# Reading an antibody interface with the protease Prp

The starting design is an antibody Fv that lies across helices and strands of the ribosomal processing cysteine protease Prp, from an unclassified Spirochaetota bacterium.

Target sequence: MIDIRLEIRRECLYVRAQGHSLFDKKGQDLVCCAVSTLVDSWFLSSDKLGGGKCEASRKDGFFEAEVSRTEKNDLLFRSLAVSLIPFSEQYPSHIKLCMEEKNGS

Starting design: VH: EVQLVESGGGLVQPGGSLRLSCATSGFTFSDHYMSWVRQPPGKALEWLGFIRSKSYGYTTEYSASVKGRFSISRDNSQSILYLQMNTLRAEDSATYYCARSLDSFGTLAYWGQGTSVTVSS VL: DIVMTQSPSSLAVSAGEKVTMSCKSSQSSLLNLYVDLFLAWYQQKPGQSPKLLIYWESFRYSGVPDRFTGSGSGTDFTLTINGVQAEDLAVYYCKQSFGSVTFGGGTKLELK

Here is the predicted structure of the unmutated complex.
Amino acid sequence: MIDIRLEIRRECLYVRAQGHSLFDKKGQDLVCCAVSTLVDSWFLSSDKLGGGKCEASRKDGFFEAEVSRTEKNDLLFRSLAVSLIPFSEQYPSHIKLCMEEKNGS
Amino acid sequence: EVQLVESGGGLVQPGGSLRLSCATSGFTFSDHYMSWVRQPPGKALEWLGFIRSKSYGYTTEYSASVKGRFSISRDNSQSILYLQMNTLRAEDSATYYCARSLDSFGTLAYWGQGTSVTVSS
Amino acid sequence: DIVMTQSPSSLAVSAGEKVTMSCKSSQSSLLNLYVDLFLAWYQQKPGQSPKLLIYWESFRYSGVPDRFTGSGSGTDFTLTINGVQAEDLAVYYCKQSFGSVTFGGGTKLELK
């Protein structure tokens, strides 16, 4: 089970991804590999294209990131959500997707 | 099979209090956001609030219309959702539904049958 | 707070006709990129609980006939019933759940 949380905050856009096989280098689970690729691609795109500050941390089975609010970063964040939605529908036993607007949580 | 059954409705005087229950079965209760929604007779649906899942600390959010008067709680060991209603007014008369989200986008796929609350003197 | 405005408030059509009803969100322009992801449509038949029809703007819930379609862009959304049937007599509600959670006022569908 991969738990993905997307938050739209007043000052930043936030991602948390957490799971047993998340970012497993051996690639045992194709669904987990696809999710990891989408999240990594989103963060790299935000860093290279988004024009704002980006911060991330990574631990075993855990990824967390914040990116500044810019017009480009909001579009890239929406793109991440749109890409993850079909996976969460197709693989409900593998992916739990949560997306919320938060004011300063 | 997911089941939601509301109870505890009835007649209450203005200024009074009432607690509604929603008995749930067929899913892992603590893993899901739960909502309360009401509908006055012949009128539109009105969302009242939700309580988050275990992963998000069971925190609550409320509509402006009931914030400060209503509170949502959950008993995760018995799989029961509660709505505590205080300082009731005539405009609180409605059918009250509990609902479980399909997803994290507030998609209310599972609804109970509703319980009726009438606030009158 | 977000206001969801549905139109028309009621609508009478003949069986087999195409029906379109509208839902508009008052969400700000910066946040309108996300509104469609949180938009759902519900059907409520007389004396029944609401039932989910459409979520994420255009995805049909399991068991919903394909004559129901959701569409829209920005903050303007529509529900279309292509070939209305007698069992479609109901009130239809849109709901957005981005930030706050708000239902529209409903559109009542009647057959002539």

All structures and outcomes here are computed, not measured. Numbering runs sequentially along each chain. Antibody residues carry a VH or VL label, and unlabelled residues belong to the target.

VL meets the helix bearing Arg78 and Glu89, along with the strand residues Ile8 and Met99. VH lies along the strand from Leu97 to Glu100. Each design is compared with the parent sequence, meaning the best one so far.

## 1. VL Asp36Ile + Tyr55Phe

Q: What happens when two polar side chains become nonpolar?

A: Predicted binding is much weaker. In the parent sequence, VL Asp36 forms a salt bridge with Arg78 and VL Tyr55 hydrogen-bonds to Glu89. Neither replacement can do the same, and no reliable pose emerges. Either loss could be responsible.

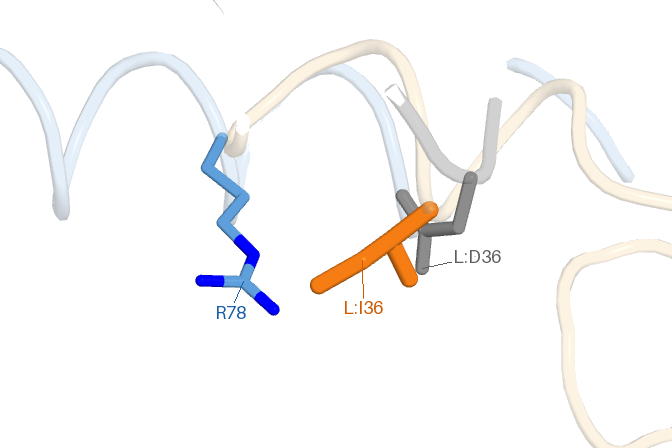
VL Asp36Ile beside Arg78, with the old side chain gray, the new one orange and target residues blue. The close-ups each come from a single predicted structure, whose polar contacts are dashed; the description keeps to bonds found in a majority of the models.

## 2. VH Gly57Asp + VL Tyr34Phe

Q: How does a design fare with an added acid and one less hydroxyl?

A: Computed binding goes up, and both substitutions enter the parent sequence. VL Phe34 gives up the tyrosine's hydrogen bonds to Asp74, keeps its packing against Ile8, Phe77, Arg78 and Met99, and adds Ala81. This largely nonpolar site plausibly suits a plain ring. VH Asp57, like the glycine, makes no lasting contact.

The pose also moves. VH Tyr33 and VH Arg52 release Glu100, while VH Ser55 and VH Tyr56 hydrogen-bond to the backbone of Pro92 and Leu97, respectively. Neither substitution can take sole credit.

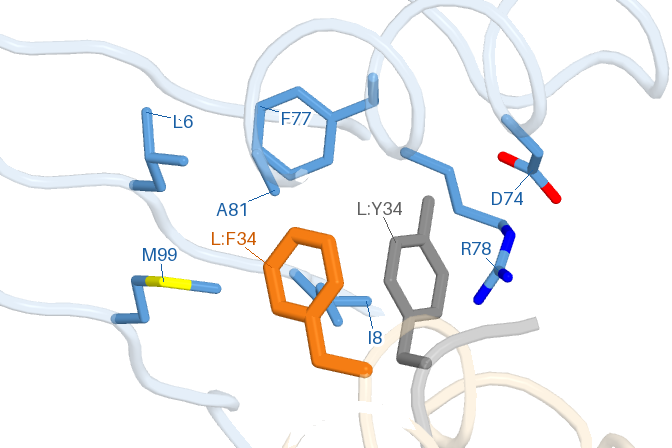
VL Tyr34Phe among Ile8, Asp74, Phe77, Arg78, Ala81 and Met99.

## 3. VL Leu31Pro + Phe98Tyr

Q: What do a proline and a new hydroxyl do near Ile8?

A: The predicted effect is strongly negative. VL Leu31 and VL Phe98 both pack against Ile8 and Glu101 in the parent sequence, but this design cannot be placed with confidence. Proline may distort CDR-L1, or the hydroxyl may fit poorly.

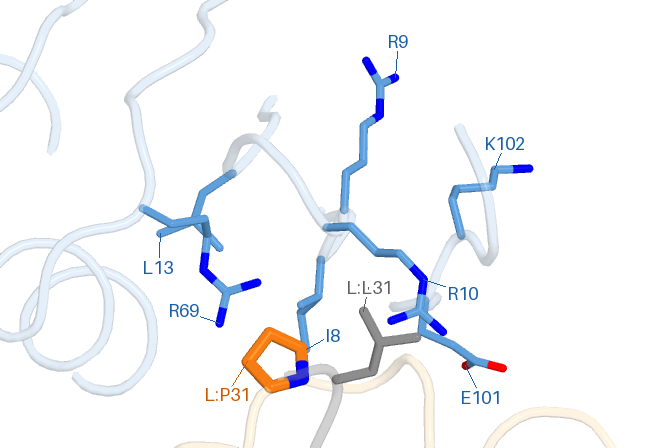
VL Leu31Pro laid onto the parent's pose, near Ile8, Arg9 and Glu101.

## 4. VH Ser104Asn

Q: What follows from swapping a hydroxyl for an amide in CDR-H3?

A: Predicted binding is stronger, so the substitution is kept. The serine hydrogen-bonds to Glu89, whereas the asparagine only grazes Ser88 and Glu89. VL Trp56 gains packing on Pro86, but VH Asp103 comes close to the like charge of Glu89. These contacts do not readily explain the gain.

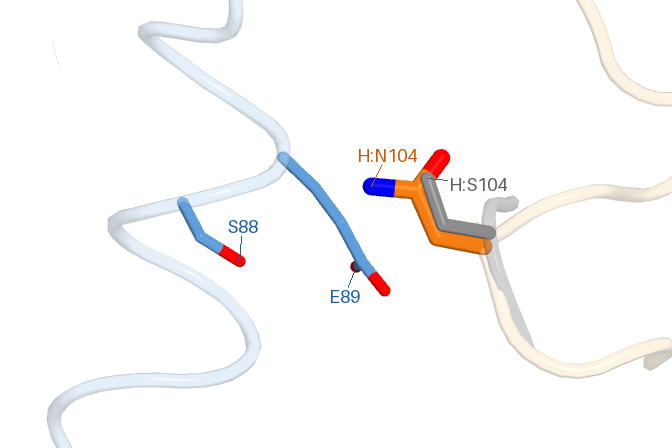
VH Ser104Asn beside Ser88 and Glu89.

## 5. VL Asp36Val

Q: How does valine compare with aspartate opposite Arg78?

A: Computed binding goes down sharply, and no dependable pose remains. Valine cannot form the salt bridge with Arg78. Because this substitution stands alone, it suggests that losing the acid could also account for design 1.

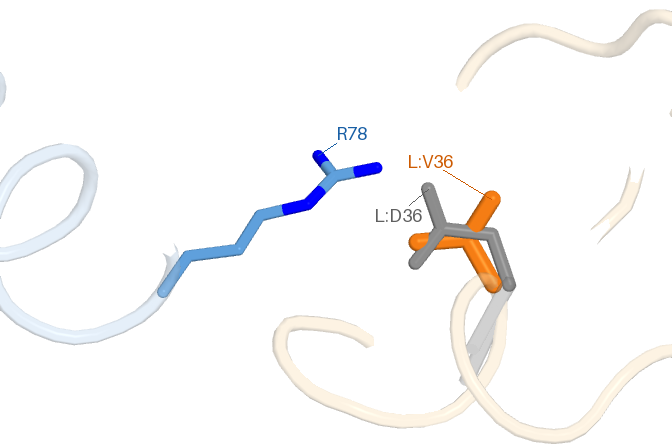
VL Asp36Val facing Arg78.

## 6. VL Leu30Pro + Leu31Tyr

Q: What if two neighboring leucines in CDR-L1 change together?

A: Predicted binding is essentially unchanged, and the parent sequence stays. VL Pro30 keeps the backbone hydrogen bond to Arg69 and adds packing on Arg10. VL Tyr31 still covers Ile8 and Glu101, reaches Arg9, and hydrogen-bonds to Asn103 where the leucine packed. VL Phe98 loses Glu101, so gains and losses may cancel.

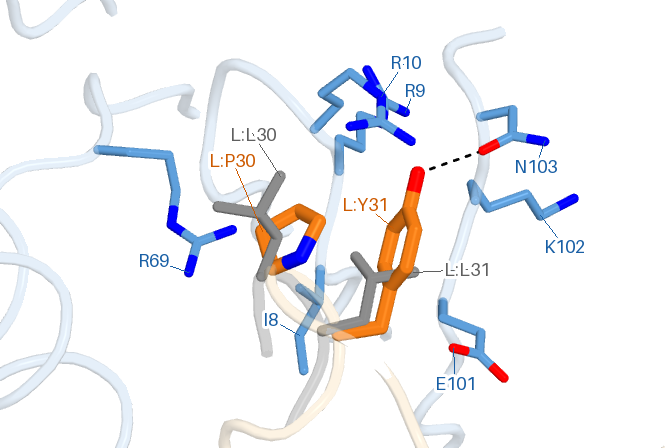
VL Leu30Pro + Leu31Tyr near Ile8, Arg9, Arg10, Arg69, Glu101 and Asn103.

## 7. VH Tyr33Leu + Ser55Thr

Q: What comes of dropping a ring in CDR-H1 and adding a methyl in CDR-H2?

A: The pair is computed to be favorable and joins the parent sequence. VH position 33 has no persistent target contact before or after, and VH Thr55 keeps the serine's hydrogen bond to the Pro92 backbone. Elsewhere, VH Asn104 gains a hydrogen bond to Glu89, and the close like-charge approach of VH Asp103 eases. The benefit may therefore be indirect, and it cannot be assigned to either substitution.

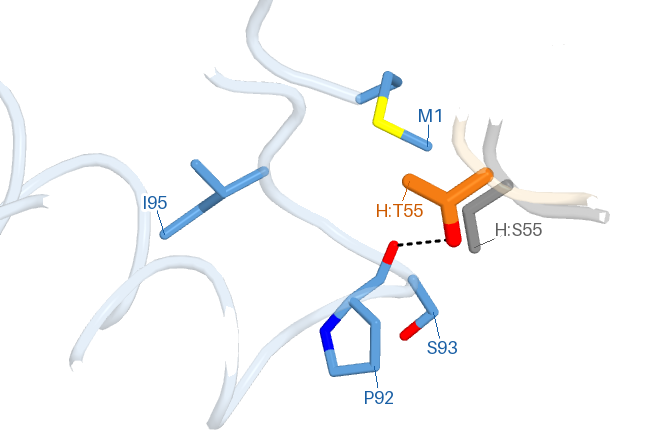
VH Ser55Thr near Pro92, Ser93 and Ile95.

## 8. VL Gly99Tyr

Q: What does a large ring do in place of a CDR-L3 glycine?

A: Predicted binding is weaker. The tyrosine packs on Glu101, which the glycine hardly reaches, but VL Leu31 loses Asn103 and VL Leu37 loses Ile85. The added bulk seems to unsettle packing elsewhere.

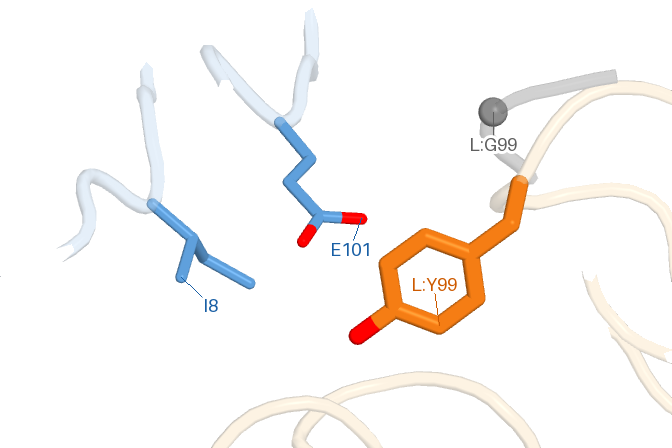
VL Gly99Tyr near Ile8 and Glu101.

## 9. VH Tyr56Val + VL Leu37Ile

Q: How do two beta-branched side chains fare?

A: They are computed to be highly unfavorable, leaving the pose uncertain. In the parent sequence, VH Tyr56 packs on Lys96 and Leu97 and hydrogen-bonds to the Leu97 backbone, while VL Leu37 rests on Val82 and Ile85. Valine lacks tyrosine's reach and hydroxyl, and isoleucine branches differently from leucine. Either could spoil the fit.

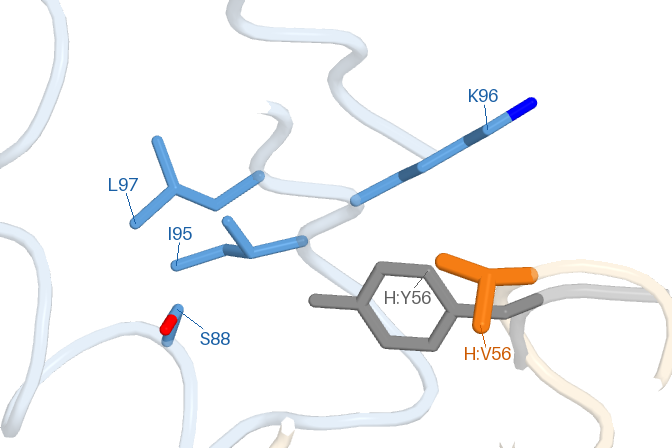
VH Tyr56Val near Ile95, Lys96 and Leu97.

## 10. VL Leu31Ile + Gly99Arg

Q: What happens with a reshaped aliphatic side chain and a positive charge near Glu101?

A: Computed binding goes down. VL Arg99 forms a salt bridge with Glu101, but VL Ile31 retains only Glu101, losing Ile8, Arg9 and Asn103. VL Phe98 also leaves Ile8, and VL Trp56 leaves Val82. The new charge pair apparently cannot repay the lost packing.

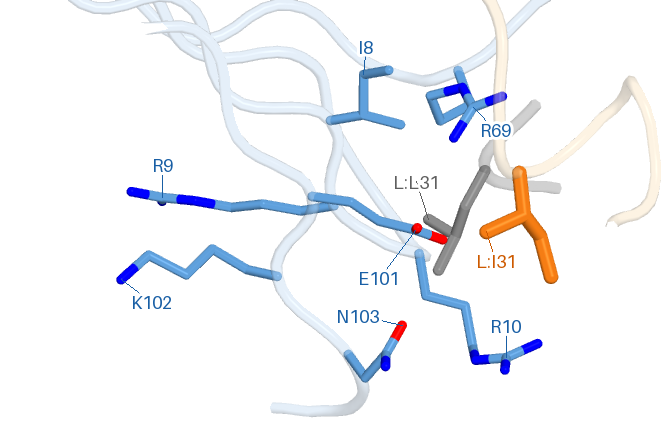
VL Leu31Ile near Ile8, Arg9, Glu101 and Asn103.

## 11. VH Asp57Tyr + VL Leu33Ala

Q: What if one side chain grows while another shrinks?

A: The predicted effect is negative. By now VH Asp57 forms a salt bridge with Lys96, which the tyrosine merely brushes. VL Ala33 keeps the backbone hydrogen bond to Arg78 but loses the leucine's packing on Ile8, Asp74 and Arg78. VH Asn104 also loses its hydrogen bonds to Glu89. Any of these losses may contribute.

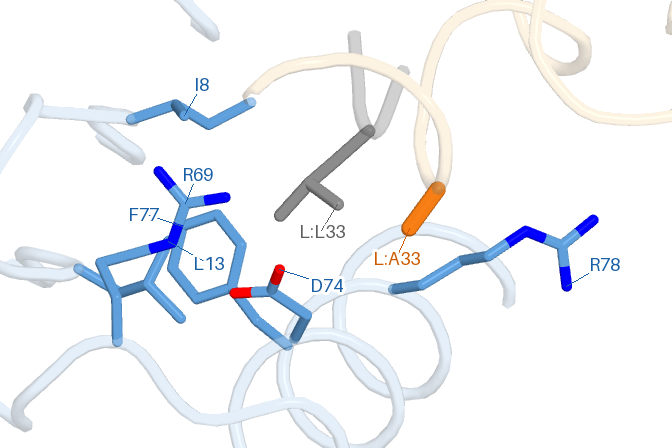
VL Leu33Ala near Ile8, Asp74, Phe77 and Arg78.

## 12. VH Phe105Asp

Q: How does an acid compare with a ring in CDR-H3?

A: This substitution is computed to be unfavorable. The phenylalanine packs on Ile85, Glu89 and Leu97, whereas the aspartate holds no stable contact, and VH Asn104 stops hydrogen-bonding to Glu89. A short, negative side chain is probably a poor match for a hydrophobic patch bordered by glutamate.

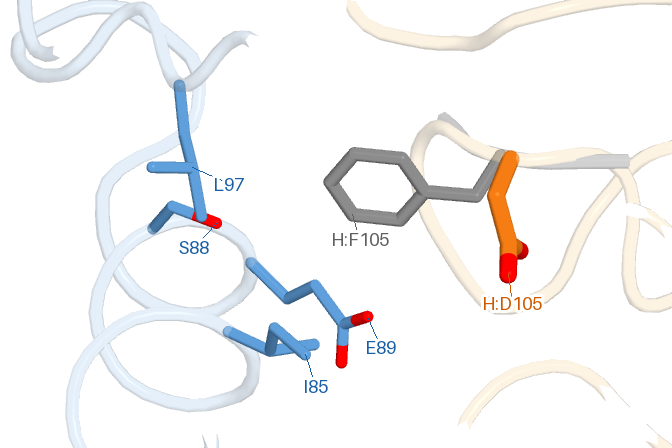
VH Phe105Asp near Ile85, Glu89 and Leu97.

## 13. VL Leu30Pro

Q: What does this proline do without the tyrosine of design 6?

A: Predicted binding is weaker. The backbone hydrogen bond to Arg69 survives and VL Gln27 gains one to Glu101, so the contacts leave the decline unexplained. The earlier packing on Arg10 is absent, though both the neighboring residue and the parent sequence now differ.

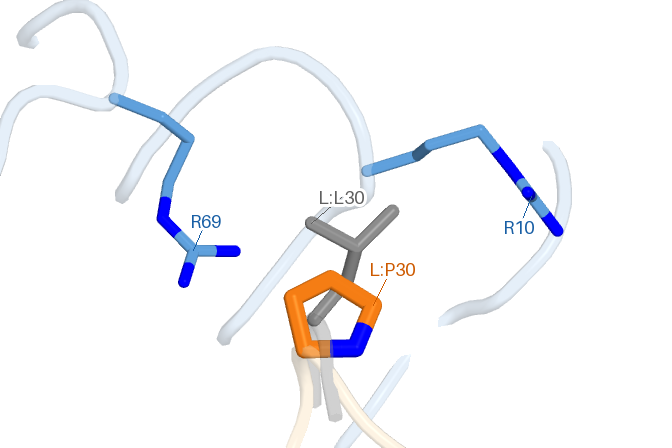
VL Leu30Pro beside Arg10 and Arg69.

## 14. VL Phe34Met

Q: What changes when a flexible nonpolar chain replaces this ring?

A: Computed binding goes down. Methionine keeps Ile8, Phe77 and Ala81 but loses Arg78 and Met99, and nearby VL Leu31 and VL Leu37 shed contacts too. Although VH Phe105 picks up Met99, the site seems to prefer a broad, rigid ring.

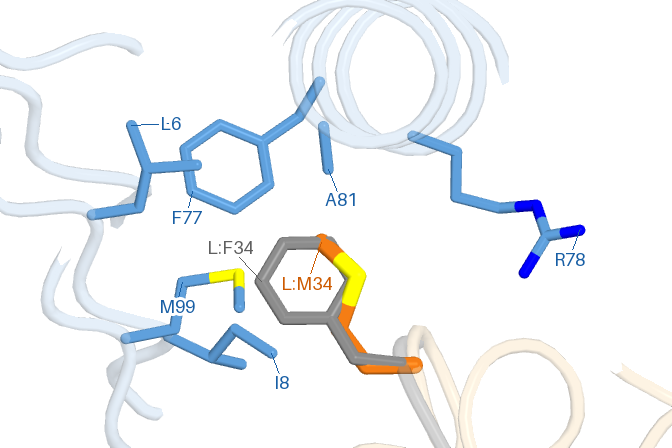
VL Phe34Met among Ile8, Phe77, Arg78, Ala81 and Met99.

## 15. VH Asp103Glu

Q: What is the effect of lengthening this acid by one carbon?

A: The predicted effect is negative. Both residues pack on Glu89, but the glutamate brings its negative charge close to that of the target residue. Repulsion is a likely cause.

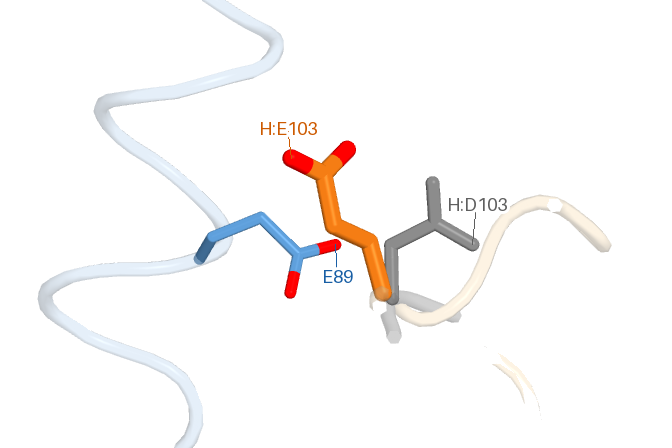
VH Asp103Glu beside Glu89.

## 16. VL Phe34Tyr + Leu37Arg

Q: How does restoring the tyrosine work alongside a new arginine?

A: Predicted binding is far weaker, with no trustworthy pose. In the parent sequence, VL Phe34 sits among Ile8, Phe77, Ala81 and Met99, and VL Leu37 covers Val82 and Ile85. The starting design accommodates the tyrosine, so a charge on that nonpolar helix face is the likelier problem, though it is not tested alone.

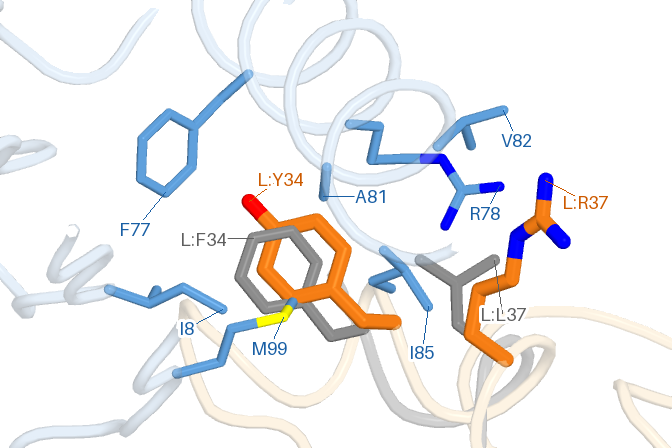
VL Phe34Tyr + Leu37Arg laid onto the parent's pose, near Phe77, Arg78, Val82, Ile85 and Met99.

## 17. VH Asn104Arg + VL Phe98Trp

Q: What do larger side chains in both CDR3 loops bring?

A: The pair is computed to be unfavorable. VH Arg104 keeps the backbone hydrogen bond to Glu89, but its side chain turns to Leu97 and forms no salt bridge. VL Trp98 preserves the ring's packing and adds a hydrogen bond to Glu101. Meanwhile VH Phe105 trades Leu97 for Met99, VL Leu31 loses Ile8 and VL Leu37 loses Ile85. This disturbed packing may outweigh the new bonds.

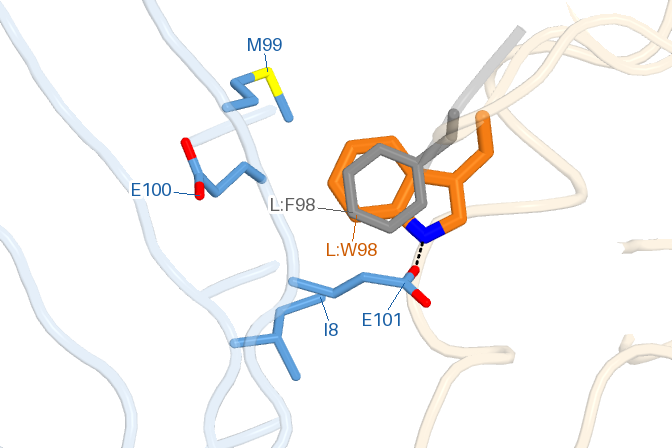
VL Phe98Trp near Ile8, Met99, Glu100 and Glu101.

## 18. VH Asp103Ala + VL Leu30Asp

Q: What if an acid is removed near Glu89 and another added near Arg69?

A: Computed binding goes down. VH Ala103 still packs on Glu89, and VL Asp30 keeps the backbone hydrogen bond to Arg69 without gaining a salt bridge. VH Asn104 loses its hydrogen bonds to Glu89 and VL Leu31 loses Ile8, which may explain the decline.

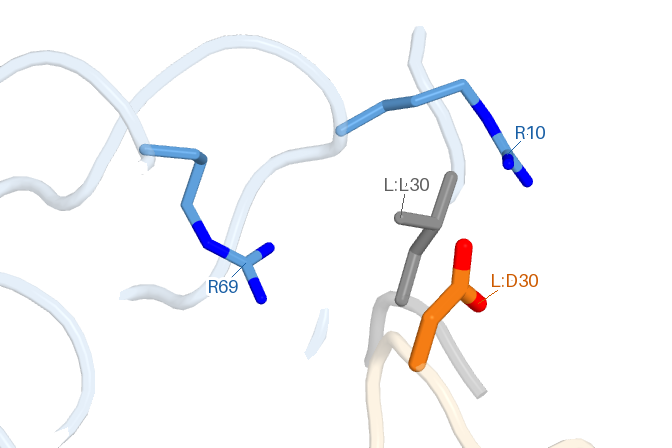
VL Leu30Asp beside Arg10 and Arg69.

## What this target wants from a binder

Design 7 is the best overall, with a confidently modelled interface and much stronger predicted binding than the start. It carries VH Tyr33Leu + Ser55Thr + Gly57Asp + Ser104Asn and VL Tyr34Phe.

Final design: VH: EVQLVESGGGLVQPGGSLRLSCATSGFTFSDHLMSWVRQPPGKALEWLGFIRSKTYDYTTEYSASVKGRFSISRDNSQSILYLQMNTLRAEDSATYYCARSLDNFGTLAYWGQGTSVTVSS VL: DIVMTQSPSSLAVSAGEKVTMSCKSSQSSLLNLFVDLFLAWYQQKPGQSPKLLIYWESFRYSGVPDRFTGSGSGTDFTLTINGVQAEDLAVYYCKQSFGSVTFGGGTKLELK

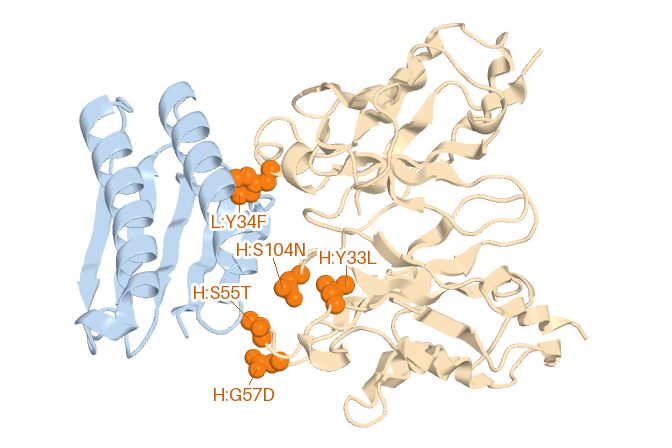
The final complex, with the target pale blue, the antibody pale orange and side chains that differ from the start as orange spheres.

The predictions favor broad nonpolar coverage of Ile8, Phe77, Ala81, Val82, Ile85, Leu97 and Met99. Phenylalanine at VL 34 and VH 105 has direct support from single substitutions. Leucines at VL 31, 33 and 37 and aromatic rings at VL 38, 56 and 98 complete that surface, though none is tested alone.

Among polar contacts, the clearest preference is for VL Asp36 opposite Arg78. The favored design also pairs VH Asp57 with Lys96 and VH Asn104 with Glu89, while VH Thr55 and VH Tyr56 hydrogen-bond to the target's backbone.

The predictions argue against removing the acid at VL 36, placing charge on the hydrophobic patches, lengthening the acid at VH 103, or replacing VL Gly99 with a bulky residue. They tend not to reward a new hydrogen bond or salt bridge when established packing is lost along with it.